Substitutions in a minibinder against peptide methionine sulfoxide reductase

The target is peptide methionine sulfoxide reductase.

Target sequence: MPGTMTAGGKTLPSIQATFEDALAKLPDGDIDGHFGNRPWGVTVKRSEDGKRIWLYGEELSGTDIVSFNLYRLAGPGPILKPCEMSSAKVIEFVLGFVPSTAKAASRP

Starting binder sequence: SRREERRRLFEILRDLLSKAYSKAEARLIASEIRAIIKKNGLRAKAEVIEDGEKAYVNFPVAYAVAYIEDYAEVFEVLRRNQ

In silico complex, binder last:
């Protein structure tokens, strides 16, 4: 099921909405935190028009990475583009990443 | 440090890929990148993401940072189209 989040047998809409909500809670810039009880460093950037979100994360105690672009387009809807990894991997990362500054992660 | 250097490379690539092109420009750029990828037996994919009259060139940067020498020609295409 990797690829875009548009229609055509991709990620189910409820998972897409949960993913986008979790991603929206991450602040721009460098964010330290944990995933799977391991330390990770994450960088989030958003374009000025809000149409693109870039995330890059790296495991600080290992060699694993997460990277993707999300395009928030009005017509086709959100398009998720992982960087040579599965959509499941990047979705699971965003859903499970806990920033060390918990106030950002807990925003209502 | 190695983390700091990888982060710097990702920021450079993110900036290069952030430009909105005309649809025709994005298609030409993506076509050049695909030709380089095919010529050199590389695995990454270039895609055009259209947004009305504009378009972006999408490219998976994780591979490019990990194998920066292998993707140097791709970086040059992106850089010269800024």
């Amino acid at each position: 099921m990797p690829g875009t989040m548009t229609a055509g047998g991709k990620t189910l809409p409820s998972i897409q909405a949960t993913f986008e909500d979790a991603l929206a809670k991450l602040p721009d810039g460098d964010i330290d935190g944990h995933f799977g009880n391991r330390p990770w460093g994450v960088t989030v950037k958003r374009s000025e028009d809000g149409k693109r979100i870039w995330l890059y994360g790296e495991e600080l105690s290992g060699t694993d990475i997460v990277s993707f672009n999300l395009y928030r387009l009005a017509g086709p809807g959100p398009i998720l583009k992982p960087c040579e990894m599965s959509s499941a991997k990047v979705i699971e990362f965003v859903l499970g990443f806990v920033p060390s500054t918990a106030k950002a992660a807990s925003r209502p | 440090s190695r983390r700091e250097e990888r982060r710097r490379l990702f920021e450079i690539l993110r900036d290069l890929l952030s430009k909105a092109y005309s649809k025709a420009e994005a298609r030409l750029i993506a076509s050049e990148i695909r030709a380089i990828i095919k010529k050199n037996g590389l695995r990454a994919k270039a895609e055009v993401i259209e947004d009305g009259e504009k378009a972006y060139v999408n490219f998976p940067v994780a591979y490019a940072v990990a194998y920066i020498e292998d993707y140097a020609e791709v970086f040059e295409v992106l850089r010269r189209n800024q």

All structures and outcomes described here are computed predictions, and none has been measured.

Design 1. Y56Q in the binder scores below the starting sequence, which is the first parent. The binder's Y56, on strand 2, rests against target R52 and Y71, and with glutamine there the complex is no longer placed with confidence. A flat ring probably offers the arginine and tyrosine a broad surface that a flexible amide cannot.

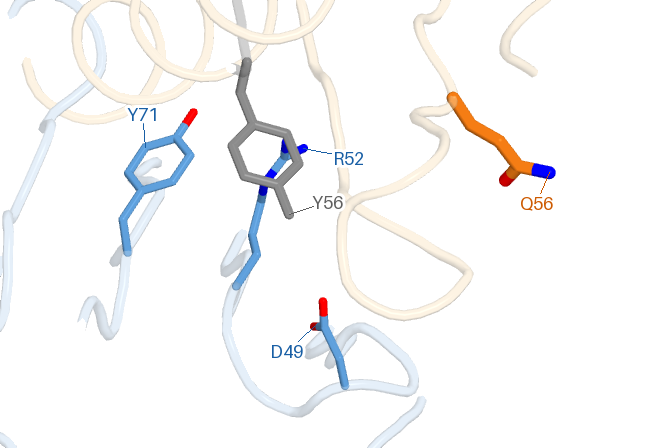
Y56Q laid onto the parent's pose near target D49, R52 and Y71, with the old side chain gray, the new one orange and target residues blue. Here and below, any dashes link polar atoms that lie close in one sampled model; the text follows the consensus of the predictions, so the two can differ.

Design 2. D51G is computed to be unfavorable. In the parent, this strand 1 aspartate forms a salt bridge with target K51 and touches target L73, while the variant has no reliable docking. Glycine removes the side chain and loosens the backbone, and either effect could be responsible.

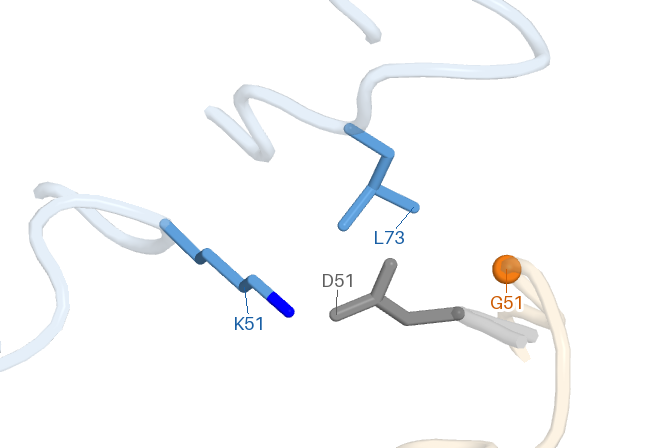
D51G, shown with target K51 and L73.

Design 3. V61D scores level with the parent and is not kept. The valine, on strand 2, only grazes target W54, S67 and C83, whereas aspartate lies against W54 and hydrogen bonds to it. The cost of drawing a carboxylate out of water may cancel the value of that bond.

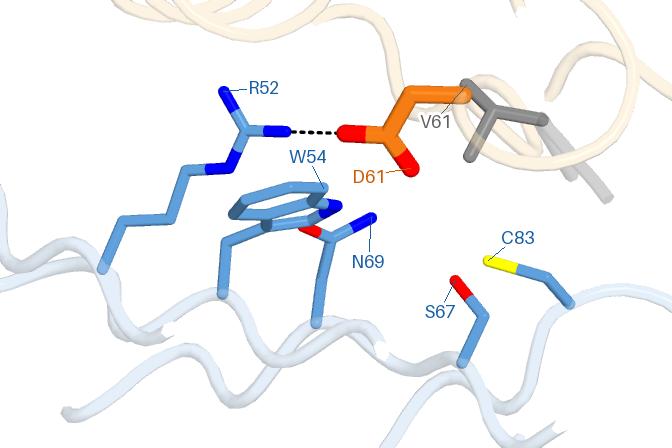
V61D among target R52, W54, S67, N69 and C83.

Design 4. K45F is predicted to diminish binding sharply. The binder's K45, on strand 1, makes only marginal contact with target E84, yet phenylalanine leaves the binding mode uncertain. So slight a contact does not explain the loss, which might involve longer-range attraction or the binder's own fold.

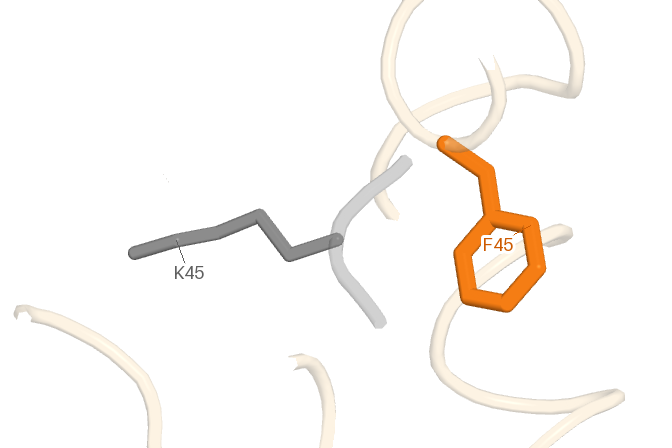
K45F laid onto the parent's pose, with no target residue close enough to draw.

Design 5. E47K is a far poorer predicted binder than the parent. The strand 1 glutamate lies along target K81 and forms a salt bridge with it, and no dependable complex emerges once the charge is reversed. The likely cause is that an attractive pair gives way to two lysines that repel each other.

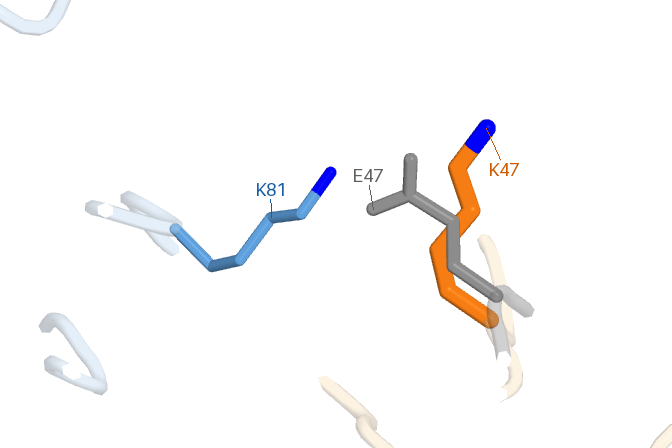
E47K beside target K81.

Design 6. R7K leaves predicted binding about the same, so the parent stands. Either residue reaches from helix 1 to form a salt bridge with target D30. Lysine also comes near the like charge of target R107, and binder I49 loses contact with target K81, at no evident net cost.

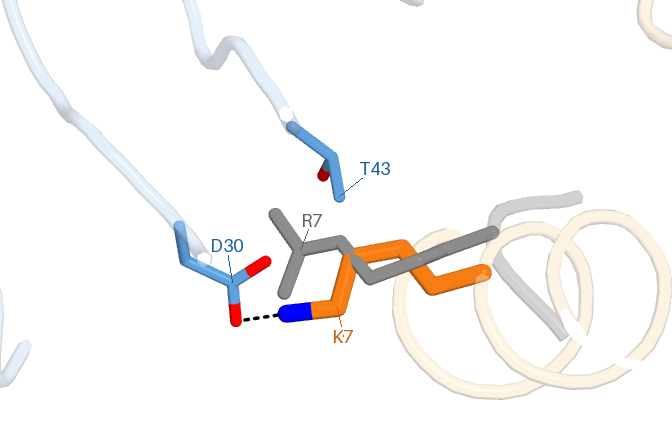
R7K, shown with target D30 and T43.

Design 7. S18D scores far above the parent and takes its place. Serine, in the loop after helix 1, scarcely reaches target R52. Aspartate forms a salt bridge with that arginine and settles against target W54, while binder Y56 gains a hydrogen bond to R52. The improvement plausibly comes from engaging this patch more fully, with loop and strand now holding the same arginine.

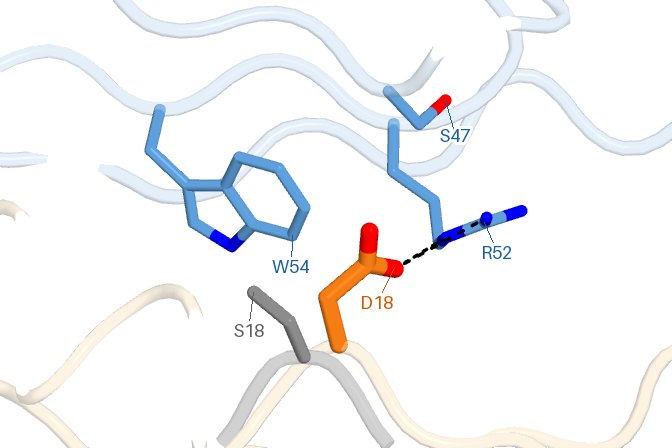
S18D near target S47, R52 and W54.

Design 8. P60E is predicted to boost binding, and joins S18D in the new parent. Proline on strand 2 touches target C83 and E84; glutamate keeps only C83, and the binder shifts on the target. Binder R3 trades its salt bridge with target D32 for one with target E58 and hydrogen bonds to the backbone of target E59. Binder R7 and A62 lose their packing against target D30 and Y56, respectively. The benefit may come from this repositioning more than from the glutamate's own contact.

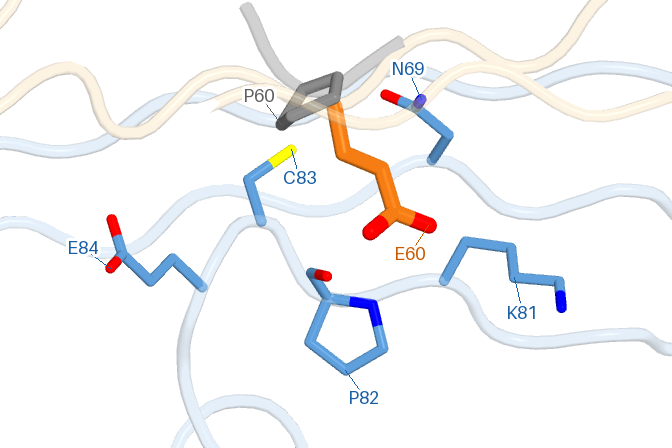
P60E among target N69, K81, P82, C83 and E84.

Design 9. F59L is computed to be neutral and is not carried forward. This strand 2 position hydrogen bonds to target N69 through its backbone, which leucine supplies as well as phenylalanine does. Changes elsewhere, including a salt bridge from binder R7 to target E58 and the approach of binder E11 to the like-charged target D30, bring no net gain.

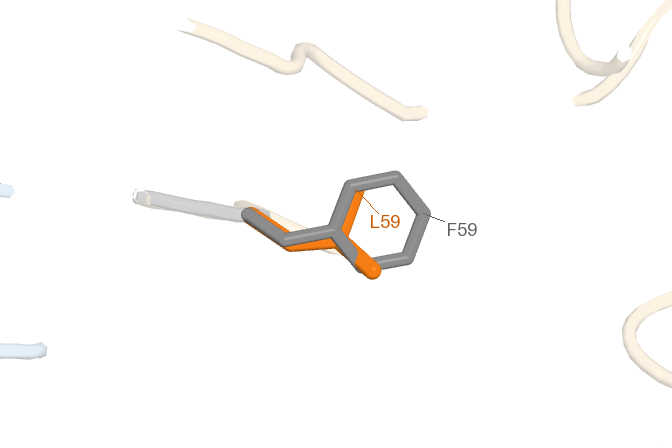
F59L, with no target residue close enough to draw.

Design 10. N58H performs much like the parent in silico, and asparagine stays. Histidine preserves the hydrogen bonds from strand 2 to target N69 and Y71, along with the packing against target Y71 and K81. Nearby contacts rearrange: target R52, for example, loses its salt bridge with binder D18 but bonds to the backbone of binder L17. Either polar side chain appears able to fill the role.

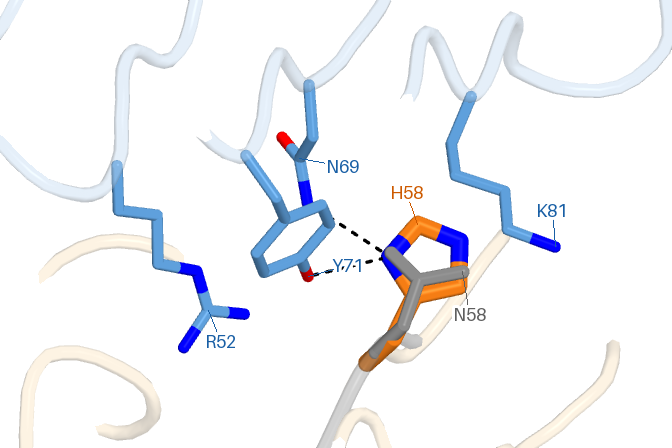
N58H, shown with target R52, N69, Y71 and K81.

Design 11. Y56F makes no appreciable difference to predicted binding, and the parent is retained. Phenylalanine still lies against target R52 and Y71 and also meets target K51. Set beside the loss with glutamine, this suggests that the aromatic ring does the work and the hydroxyl is dispensable.

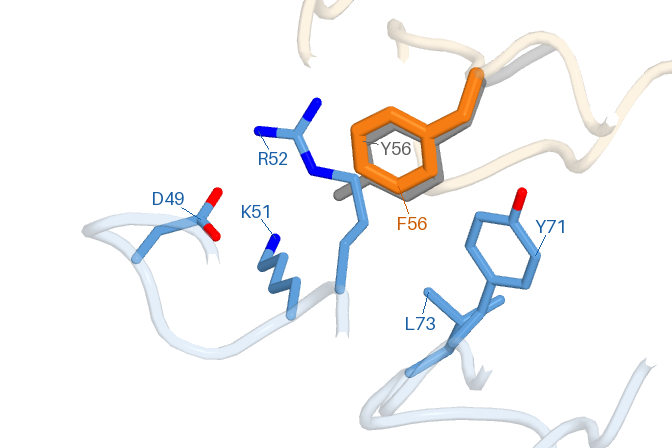
Y56F among target D49, K51, R52, Y71 and L73.

Design 12. K19E scores on a par with the parent and is set aside. Both side chains at this loop position only brush target R52. A charge complementary to the arginine seems to add little when it makes no close pairing.

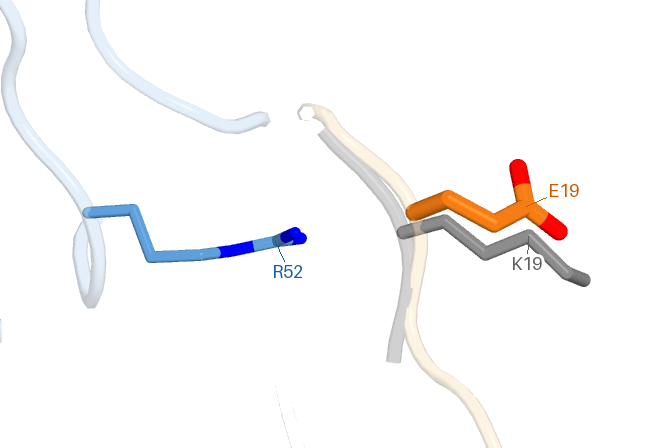
K19E beside target R52.

Design 13. R14K is an equivalent predicted binder and is not adopted. Arginine on helix 1 lies against target K45 and W54, with its positive charge close to that of K45. Lysine keeps the packing and hydrogen bonds to target N69, while some contacts elsewhere lapse, including that of binder R7 with target T43. Exchanging one long cation for another apparently leaves the balance unchanged.

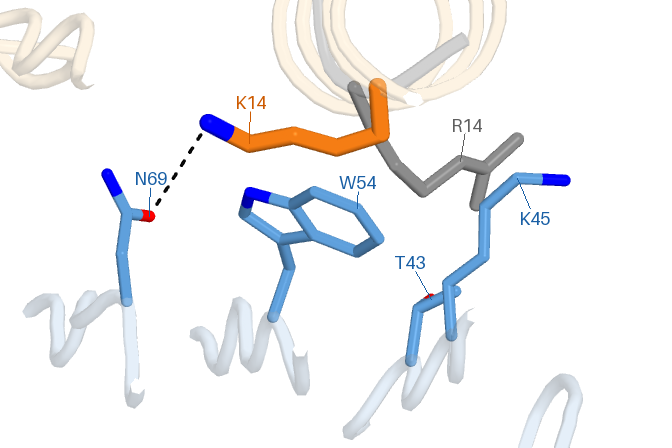
R14K near target T43, K45, W54 and N69.

Design 14. Y67R has no clear computed effect, so the parent remains. Neither residue at this loop position keeps up a contact with the target, which probably explains why so large a change in chemistry is tolerated.

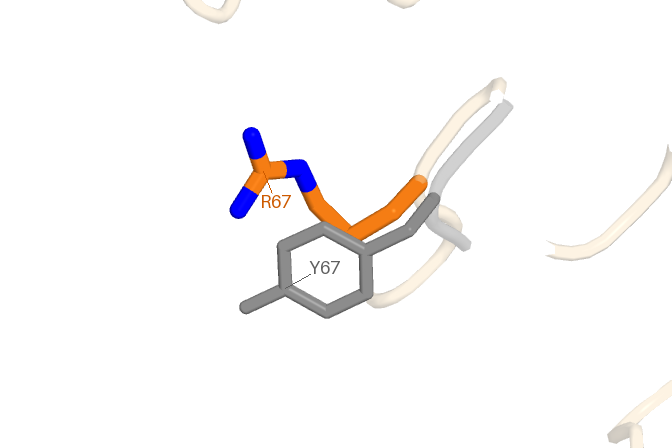
Y67R, with no target residue near enough to be shown.

Design 15. E50Y roughly ties with the parent in silico and is not kept. Glutamate and tyrosine alike only skim target L73 from strand 1. Elsewhere, target K45 loses both its salt bridge with binder D15 and its closeness to the charge of binder R14, changes that may offset each other.

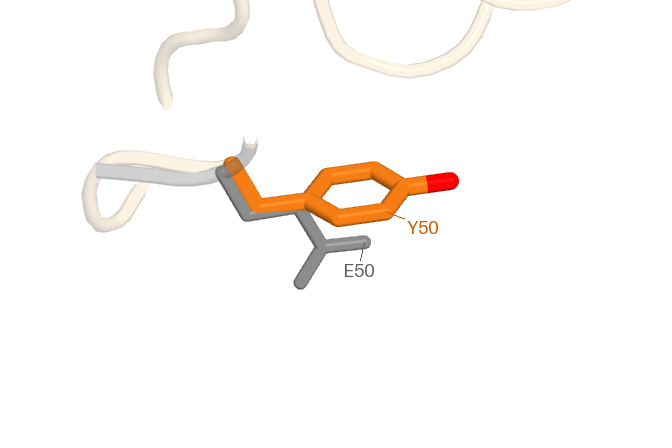
E50Y, with no target residue close enough to draw.

Design 16. R6L underperforms the parent in silico. Both residues touch target I65 from helix 1, but with leucine, binder F10 moves off target T43 and W54 toward I65, S67 and C83, and binder R7 also leaves T43. The loss may reflect this displacement from the tryptophan, or the removal of a positive charge near target E58, with which R6 pairs in the starting complex.

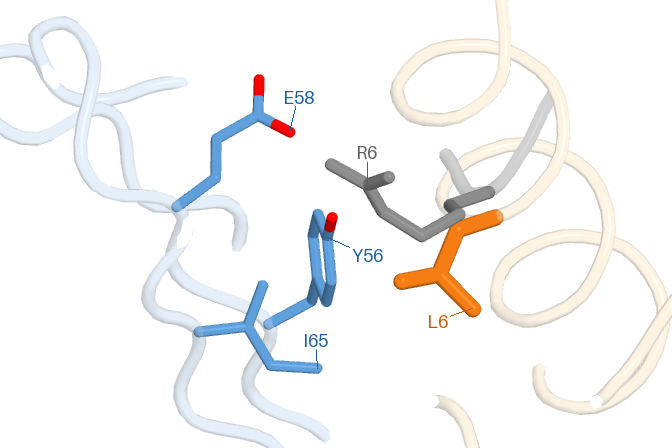
R6L, shown with target Y56, E58 and I65.

Design 17. D18Y neither boosts nor diminishes predicted binding, and aspartate is retained. Tyrosine gives up the salt bridge with target R52 but bonds to that residue through its backbone. It also lies against target S47 and W54 and hydrogen bonds to the backbone of target E48. A negative charge thus seems optional here: what aspartate and tyrosine share, and serine lacks, is contact with W54 and a polar link to R52.

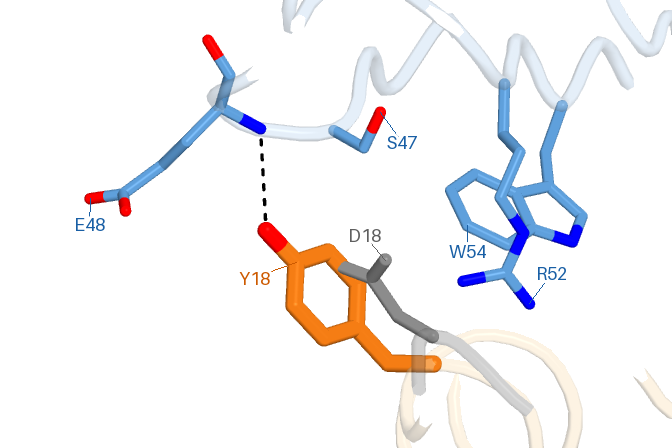
D18Y near target S47, E48, R52 and W54.

Design 18. R14A is computed to be favorable and enters the parent alongside S18D+P60E. Alanine still touches target K45 and W54 but places no positive charge beside the lysine. Binder I49 gains contact with target L73 and binder Y63 with target I65, while some other contacts lapse. Since lysine at position 14 brings no gain, the site probably prefers a small, uncharged residue, although size and charge cannot be separated here.

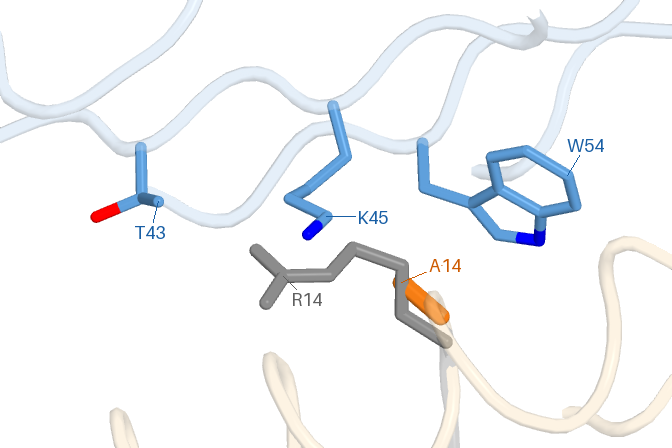
R14A, shown with target T43, K45 and W54.

Design 19. R7D scores about the same as its parent and is not carried forward. The salt bridge from helix 1 to target D30 becomes a like-charge encounter, but aspartate hydrogen bonds to target T43. Among other adjustments, binder D51 gains a salt bridge with target K51 and binder D18 loses its own with target R52. With arginine, lysine and aspartate all tolerated, the pairing with D30 appears to contribute little.

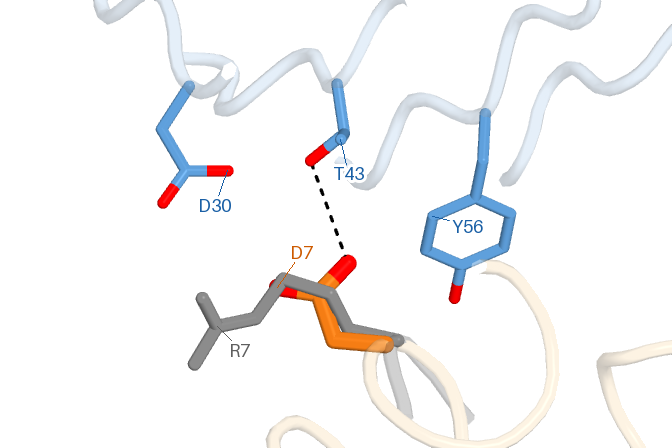
R7D near target D30, T43 and Y56.

The best design overall is design 18, which carries R14A+S18D+P60E. It scores far above the starting sequence, and its interface is predicted with confidence.

Final binder sequence: SRREERRRLFEILADLLDKAYSKAEARLIASEIRAIIKKNGLRAKAEVIEDGEKAYVNFEVAYAVAYIEDYAEVFEVLRRNQ

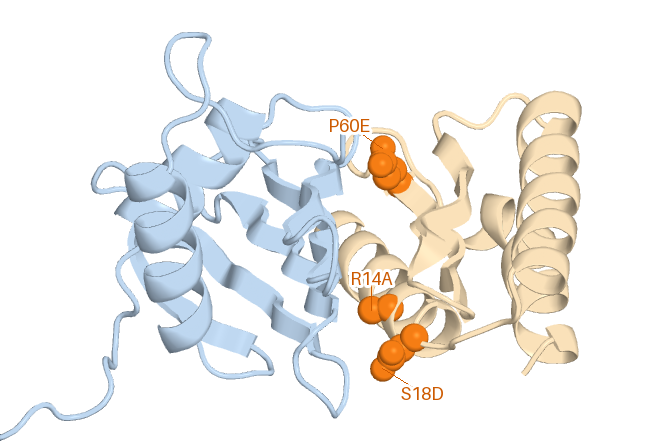
The whole final complex, with the target pale blue, the binder pale orange and the side chains that differ from the start as orange spheres.

The predictions favor a binder that engages target R52 and W54 from several sides. Binder position 18 needs a residue that reaches W54 and makes a polar link to R52, as aspartate and tyrosine do. Position 56 calls for an aromatic ring against target R52 and Y71, and position 14 does best with alanine against target K45 and W54. Binder F10 also lies against W54, although it is never varied.

Along the strands, the predictions favor glutamate at binder position 47 opposite target K81, aspartate at 51 near target K51 and L73, and asparagine or histidine at 58 to hydrogen bond with target N69 and Y71. Glutamate is preferred to proline at 60, beside target C83. On helix 1, binder R3 and R6 complement target E58.

The changes to avoid, on this computed evidence, are a positive charge at binder position 47, loss of the ring at 56, glycine at 51, and the hydrophobic substitutions R6L and K45F. Binder positions 7, 19, 50, 59, 61 and 67 accept the substitutions tried with little predicted gain or loss.